Variants of a minibinder against a bacterial 5'-deoxynucleotidase

The target was a bacterial 5'-deoxynucleotidase, with this sequence: MPSKKSQSKKVASFLYEVGSMRKIARAHRQSLLTDDLSDNIASHSFRVTWIGYLLAKMEKADAGKVLLMCLSHDIAEARSNDQNWVHKKYVKVFEDEIIKDQVENLPGENDLRNVINEYHERKTKEALVAKDADLLDQILLLKEYVVMGNKEAEIWLGGKRKGKGNKQFQLLTTKSGIKLATEILKQNPTGWWKNIWTEKRR

The starting binder had this sequence: GEEEDAREVARVFAEARRIIAEGRRLPKTDVRSRDELKDILAALAELAIEGKVSAEAEEEWFRLRAEVLAVLFEYDPEFFQ

Here is the predicted structure of the unmutated complex.
């Protein structure tokens, strides 16, 4: 087993590595024609984690495990960059090697490796909930971009063309994920603050 | 209204059942069956997004959708990547 001093060195290194994720823009910016670094793999992971927690409660899944799946689902992209559908046609990522190197000697290494593997297999309730959370973050983002005037995001949501719809919606598997997605699509992204009221504002 | 929505749901459900049965029977390389599975998946999604699936139809909607996805995975596993 590594010493406590050696473990602290690995933990600190890992913390800088995951922190760097906020410098990696989401690769779909190439297709959506955005210059929006606030849409990076760290900010994506943050909202996915919130969605995953709430869906886990709705689905009565293990919320702690779902949180960890959501938080960790893109950590390999700290080394590989985010890959869009164009990149995936020409780029092979050695994700297993990245994950092995990233988690080696962390506290809870085996638990983290097992949770990441469970997520990739997409078979358990927790993994399906976590995947739905990932898909829902994309639907939310596309809605936000549509409100900002992005026409390509509107096409991806399927709002203008008969017959195809939104692929993220079509891949949702949980009842709660599907119900949440329909509500997300109905709401205006800026609406949440318009109904806020407090007696302190007299 | 609600009667018109219920008839549309019934038509889509019947079509989904036909496509599922055909998809299970045909070779998994059949392009037309693959494309019909994708089209019916989209049609099911539109019913839900437009609020046309009643509480009474909800369980059947989930069941049919799950079957479409299972068959589509055999035809086009990359769709799920």
């Amino acid at each position: 087993m590594p010493s406590k001093k050696s473990q602290s060195k690995k933990v600190a290194s890992f913390l800088y590595e995951v922190g760097s994720m906020r410098k990696i823009a989401r690769a779909h910016r190439q297709s959506l024609l955005t210059d929006d670094l606030s849409d990076n793999i760290a900010s994506h992971s943050f909202r996915v984690t919130w969605i995953g927690y709430l869906l886990a409660k709705m689905e009565k899944a293990d919320a702690g495990k779902v949180l960890l799946m959501c938080l960790s689902h893109d950590i390999a992209e700290a080394r590989s960059n985010d890959q869009n559908w164009v990149h995936k046609k020409y780029v092979k990522v050695f994700e297993d090697e990245i994950i092995k190197d990233q988690v080696e000697n962390l506290p809870g290494e085996n638990d983290l490796r097992n949770v990441i593997n469970e997520y990739h297999e997409r078979k358990t309730k927790e993994a399906l909930v976590a995947k739905d959370a990932d898909l829902l973050d994309q639907i939310l983002l596309l809605k936000e971009y549509v409100v900002m005037g992005n026409k390509e995001a509107e096409i991806w949501l399927g709002g203008k063309r008969k017959g195809k719809g939104n692929k993220q919606f079509q891949l949702l598997t949980t009842k709660s994920g599907i119900k949440l997605a329909t509500e997300i699509l109905k709401q205006n992204p800026t609406g949440w603050w318009k109904n806020i009221w407090t007696e302190k504002r007299r | 209204g609600e009667e018109e929505d219920a008839r549309e749901v019934a038509r889509v459900f019947a079509e989904a059942r036909r496509i599922i049965a055909e998809g299970r029977r045909l070779p998994k390389t059949d392009v037309r069956s693959r494309d019909e599975l994708k089209d019916i998946l989209a049609a099911l999604a539109e019913l839900a997004i437009e609020g046309k699936v009643s509480a009474e139809a909800e369980e059947e909607w989930f069941r049919l959708r799950a079957e479409v996805l299972a068959v589509l995975f055999e035809y086009d596993p990359e769709f799920f990547q």

Every structure and outcome described here came from a model's prediction, and none from an experiment.

Introducing D39G into the binder left its predicted affinity about the same. The aspartate, in helix 2, had only grazed target G163, and glycine did likewise, so the side chain seemed to contribute little. The starting design remained the template, the best design so far and the basis for the next variant.

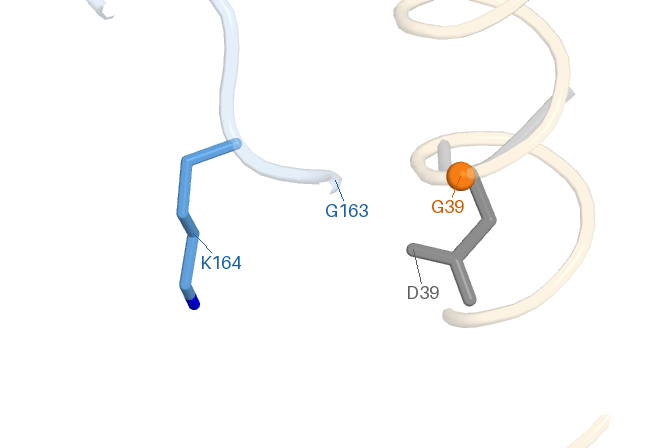
D39G beside target G163 and K164, with the old side chain in gray, the new one in orange and target residues in blue. Throughout, dashed lines are the polar contacts of just the one model drawn; only those that persist from model to model count as bonds in the text.

Grafting R65F onto the template greatly improved its modelled grip. In helix 3, the arginine had hydrogen-bonded to the backbone of target F169, Q170 and L172. Phenylalanine gave up those bonds and packed against target Q170 and I178, while binder A48 gained contact with target F169. This largely nonpolar patch apparently suited an aromatic ring better than a flexible, charged side chain, which is costly to remove from water. The variant became the template.

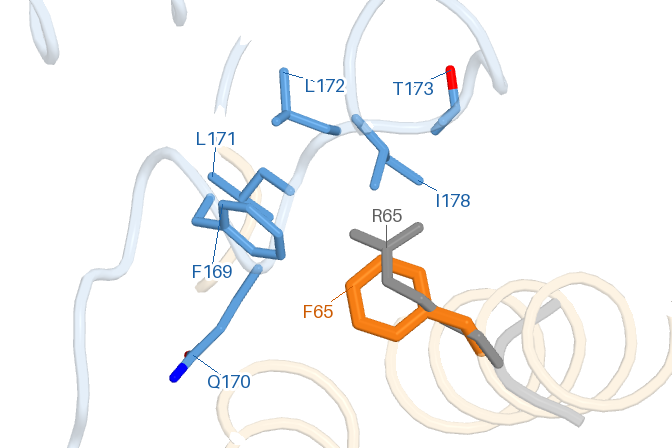
R65F with target F169, Q170, L171, L172, T173 and I178.

F62Q was likely a large setback for binding. The phenylalanine in helix 3 had rested against target K175, I178 and K179, and with glutamine the binder could not be placed reliably on the target. Lysines have long hydrocarbon stems, which together with the isoleucine plausibly made a better seat for a ring than for a polar amide. The template kept F62.

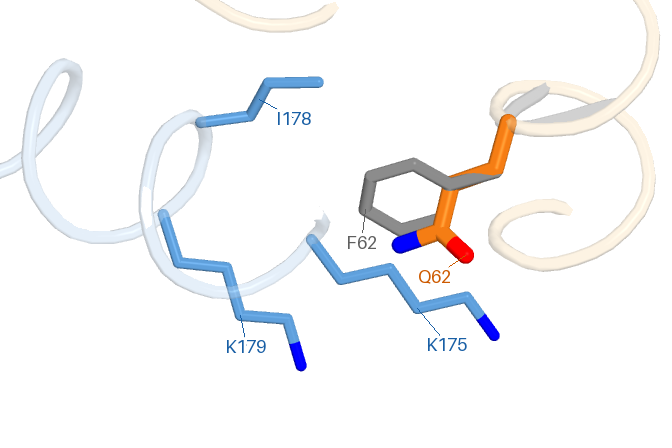
F62Q laid onto the template's pose, with target K175, I178 and K179.

E78Q came out as probably indistinguishable from the template. Neither residue at this binder loop position held a lasting contact with the target. The contact between binder A48 and target F169 disappeared at no evident cost, and the change was not kept.

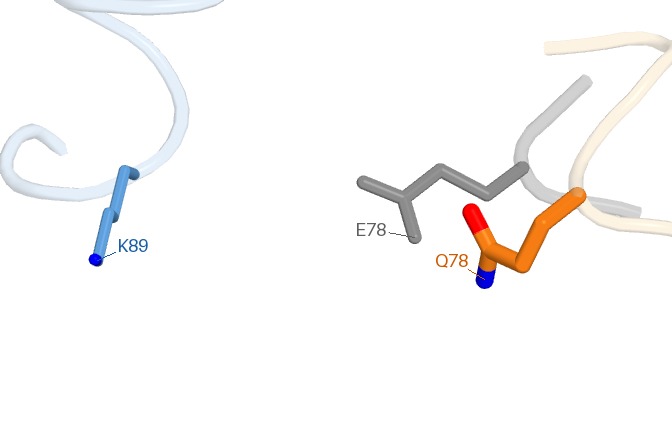
E78Q with target K89.

I'd call I49L a loser for predicted binding, by a wide margin. The isoleucine in helix 2 had touched both target F169 and L185, whereas leucine reached only F169, and binder A48 also lost touch with that ring. The two side chains are the same size but branch at different carbons, which suggested that shape mattered here as well as hydrophobicity. I49 stayed.

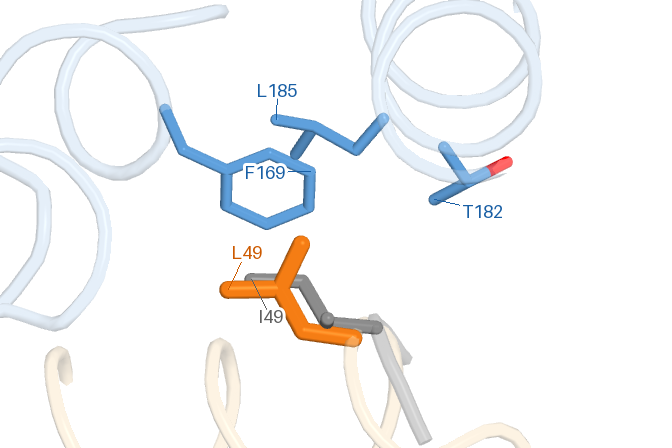
I49L with target F169, T182 and L185.

Introducing F62L sharply decreased the binder's computed affinity. Where the ring had lain against target K175, I178 and K179, leucine yielded no dependable bound arrangement. Being nonpolar was apparently not enough, and the position seemed to need phenylalanine's broad, flat face. The change was dropped.

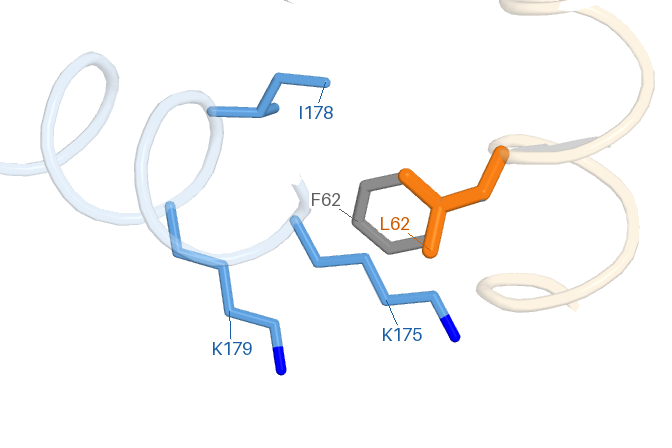
F62L laid onto the template's pose, with target K175, I178 and K179.

Putting F62E into the template greatly loosened its predicted grip. Glutamate might have been expected to pair with target K175 or K179, but once again no trustworthy placement emerged. Opposite charge seemed a poor substitute for a ring covering the lysine stems and target I178, and F62 was retained.

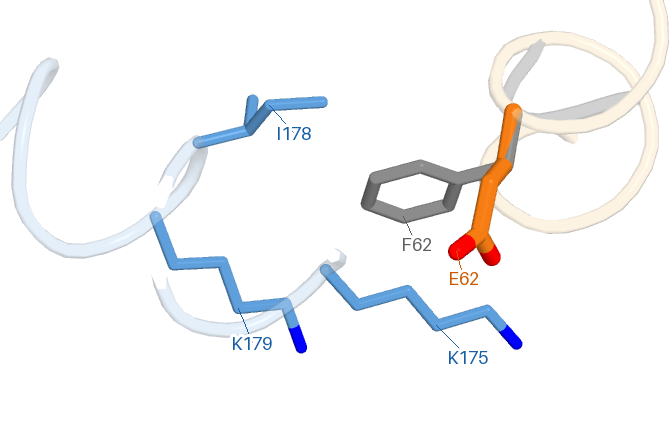
F62E laid onto the template's pose, with target K175, I178 and K179.

A48M was likely an improvement in binding. The small alanine in helix 2 had reached only target F169, while methionine kept that contact and extended to target T182. Its longer, flexible side chain presumably filled space that alanine had left open. A48M joined R65F in the template.

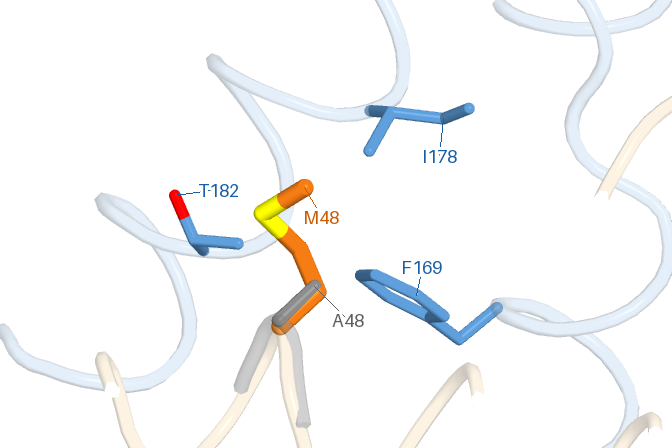
A48M with target F169, I178 and T182.

M48F registered as probably no tighter or looser than the template. The ring kept methionine's contact with target F169 but exchanged T182 for I178 and K179. One way of covering the target helix appeared about as good as the other, and M48 stayed.

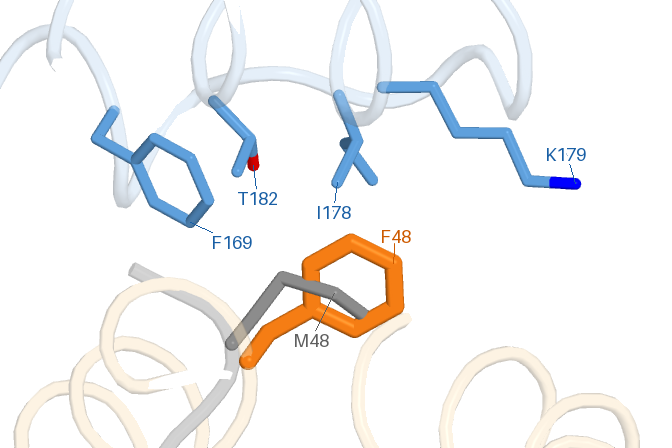
M48F with target F169, I178, K179 and T182.

I'd count E46K as a heavy loss for predicted binding. The glutamate in helix 2 had merely brushed target G165, and lysine made no persistent contact, so the contacts did not explain the result. One possibility was repulsion between the new positive charge and the lysines of that target loop, such as K162 and K164. The template kept E46.

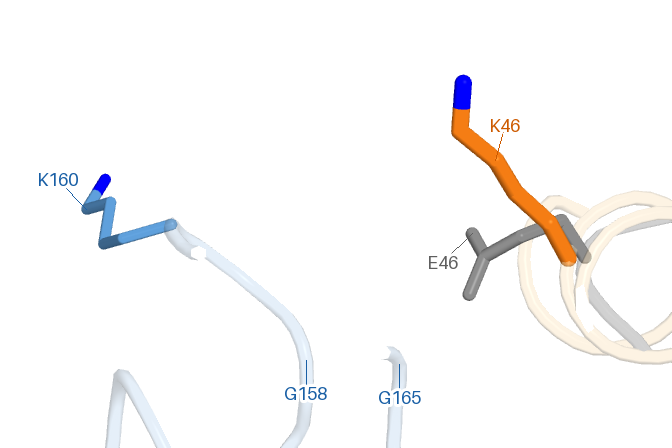
E46K with target G158, K160 and G165.

Introducing L69Q increased the binder's predicted affinity. The leucine in helix 3 had only skimmed target Q170, L172 and T173, whereas glutamine hydrogen-bonded to the backbone of Q170 and L172. Binder R65 had once bonded to those same residues, so the amide plausibly restored a polar partner that F65 could not supply. Elsewhere, binder D39 gained packing against target K162 and a hydrogen bond to the backbone of target G163. L69Q was carried forward.

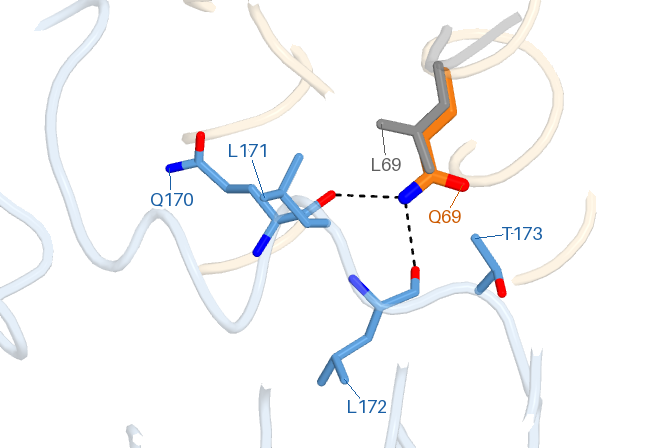
L69Q with target Q170, L171, L172 and T173.

Grafting M48F onto this newer template left its modelled grip essentially unchanged. Phenylalanine touched target F169 and I178, where methionine had touched F169 and T182. Binder D39 lost its contacts with target K162 and G163, a hint that they counted for little. Methionine again stayed.

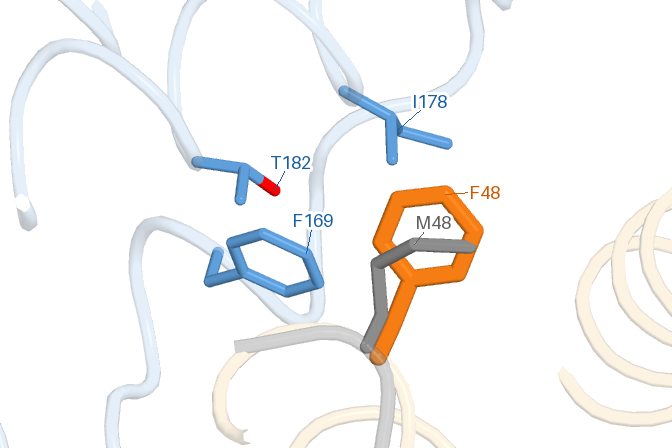
M48F with target F169, I178 and T182.

Q81G was likely a wash. The binder's last residue had made only glancing contact with target K131, and glycine held none steadily. A chain end so lightly engaged presumably had little to lose, and the template stayed as it was.

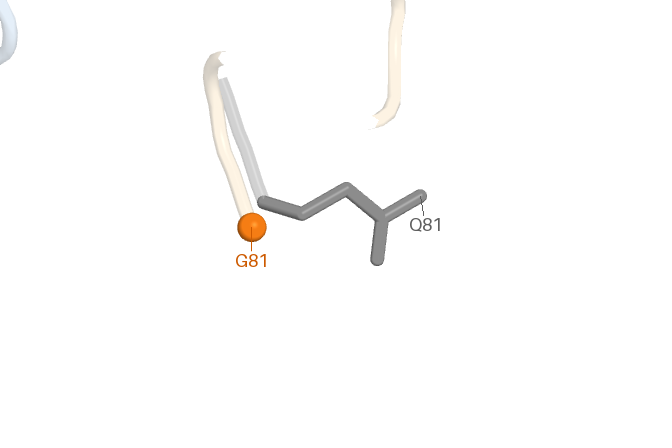
Q81G, with no target residue close enough to be drawn.

E46Q came out as probably level with the template. Glutamate had lightly touched target N166, glutamine found no steady partner, and binder D39 again lost its hold on target K162 and G163. Set beside E46K on the earlier template, this suggested that adding positive charge had done the harm, more than removing negative charge. The change was not adopted.

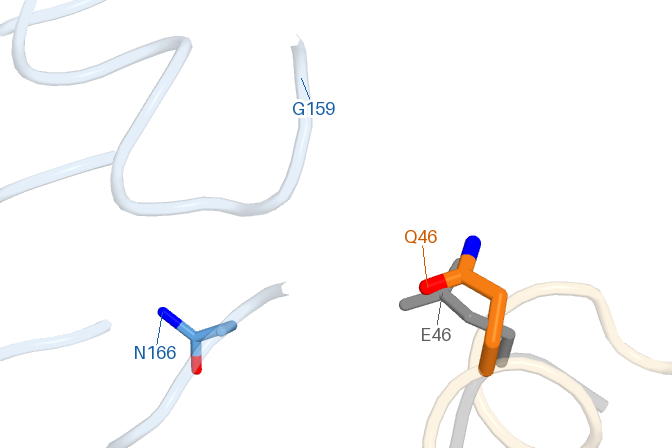
E46Q with target G159 and N166.

I'd call L41N a loser for predicted binding. The leucine in helix 2 had packed against target Q170, and asparagine kept that contact while adding a hydrogen bond to its backbone. However, binder W61 lost its packing against target F169, and binder D39 lost its contacts with target K162 and G163. The new bond may not have repaid the cost of burying a polar group and disturbing nearby packing. L41 stayed.

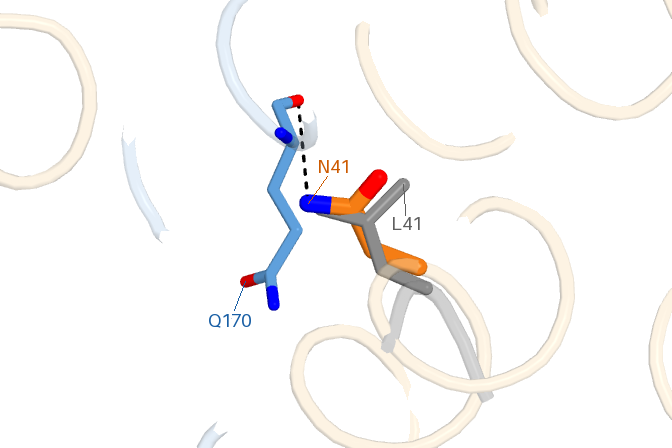
L41N with target Q170.

The best design of the series carried A48M, R65F and L69Q. It was predicted to bind far better than the start, through a confidently modelled interface.

Its sequence was: GEEEDAREVARVFAEARRIIAEGRRLPKTDVRSRDELKDILAALAELMIEGKVSAEAEEEWFRLFAEVQAVLFEYDPEFFQ

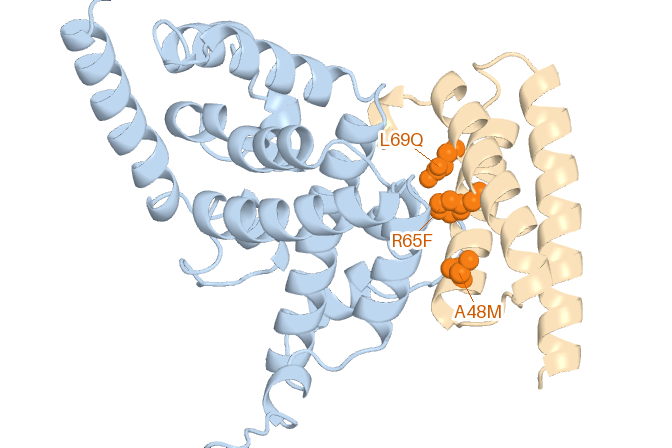
The whole final complex, with the target in pale blue, the binder in pale orange and the side chains that differ from the start as orange spheres.

The predictions favored a binder that covered target F169, I178 and their neighbors with well-fitted nonpolar side chains from helices 2 and 3. On the binder, that meant phenylalanine at 62 and 65, isoleucine at 49, leucine at 41, and a large nonpolar residue, methionine or phenylalanine, at 48. Polarity was favored at binder position 69, where glutamine reached the target's backbone. Binder A45, W61, F79 and F80 also packed against the target, and binder E58 formed a salt bridge with target K179, but none of these was varied.

The changes tried at binder positions 39, 78 and 81 made little predicted difference, as did glutamine at 46. The choices the predictions disfavored were giving up the ring at 62, arginine at 65, leucine at 49, asparagine at 41 and lysine at 46.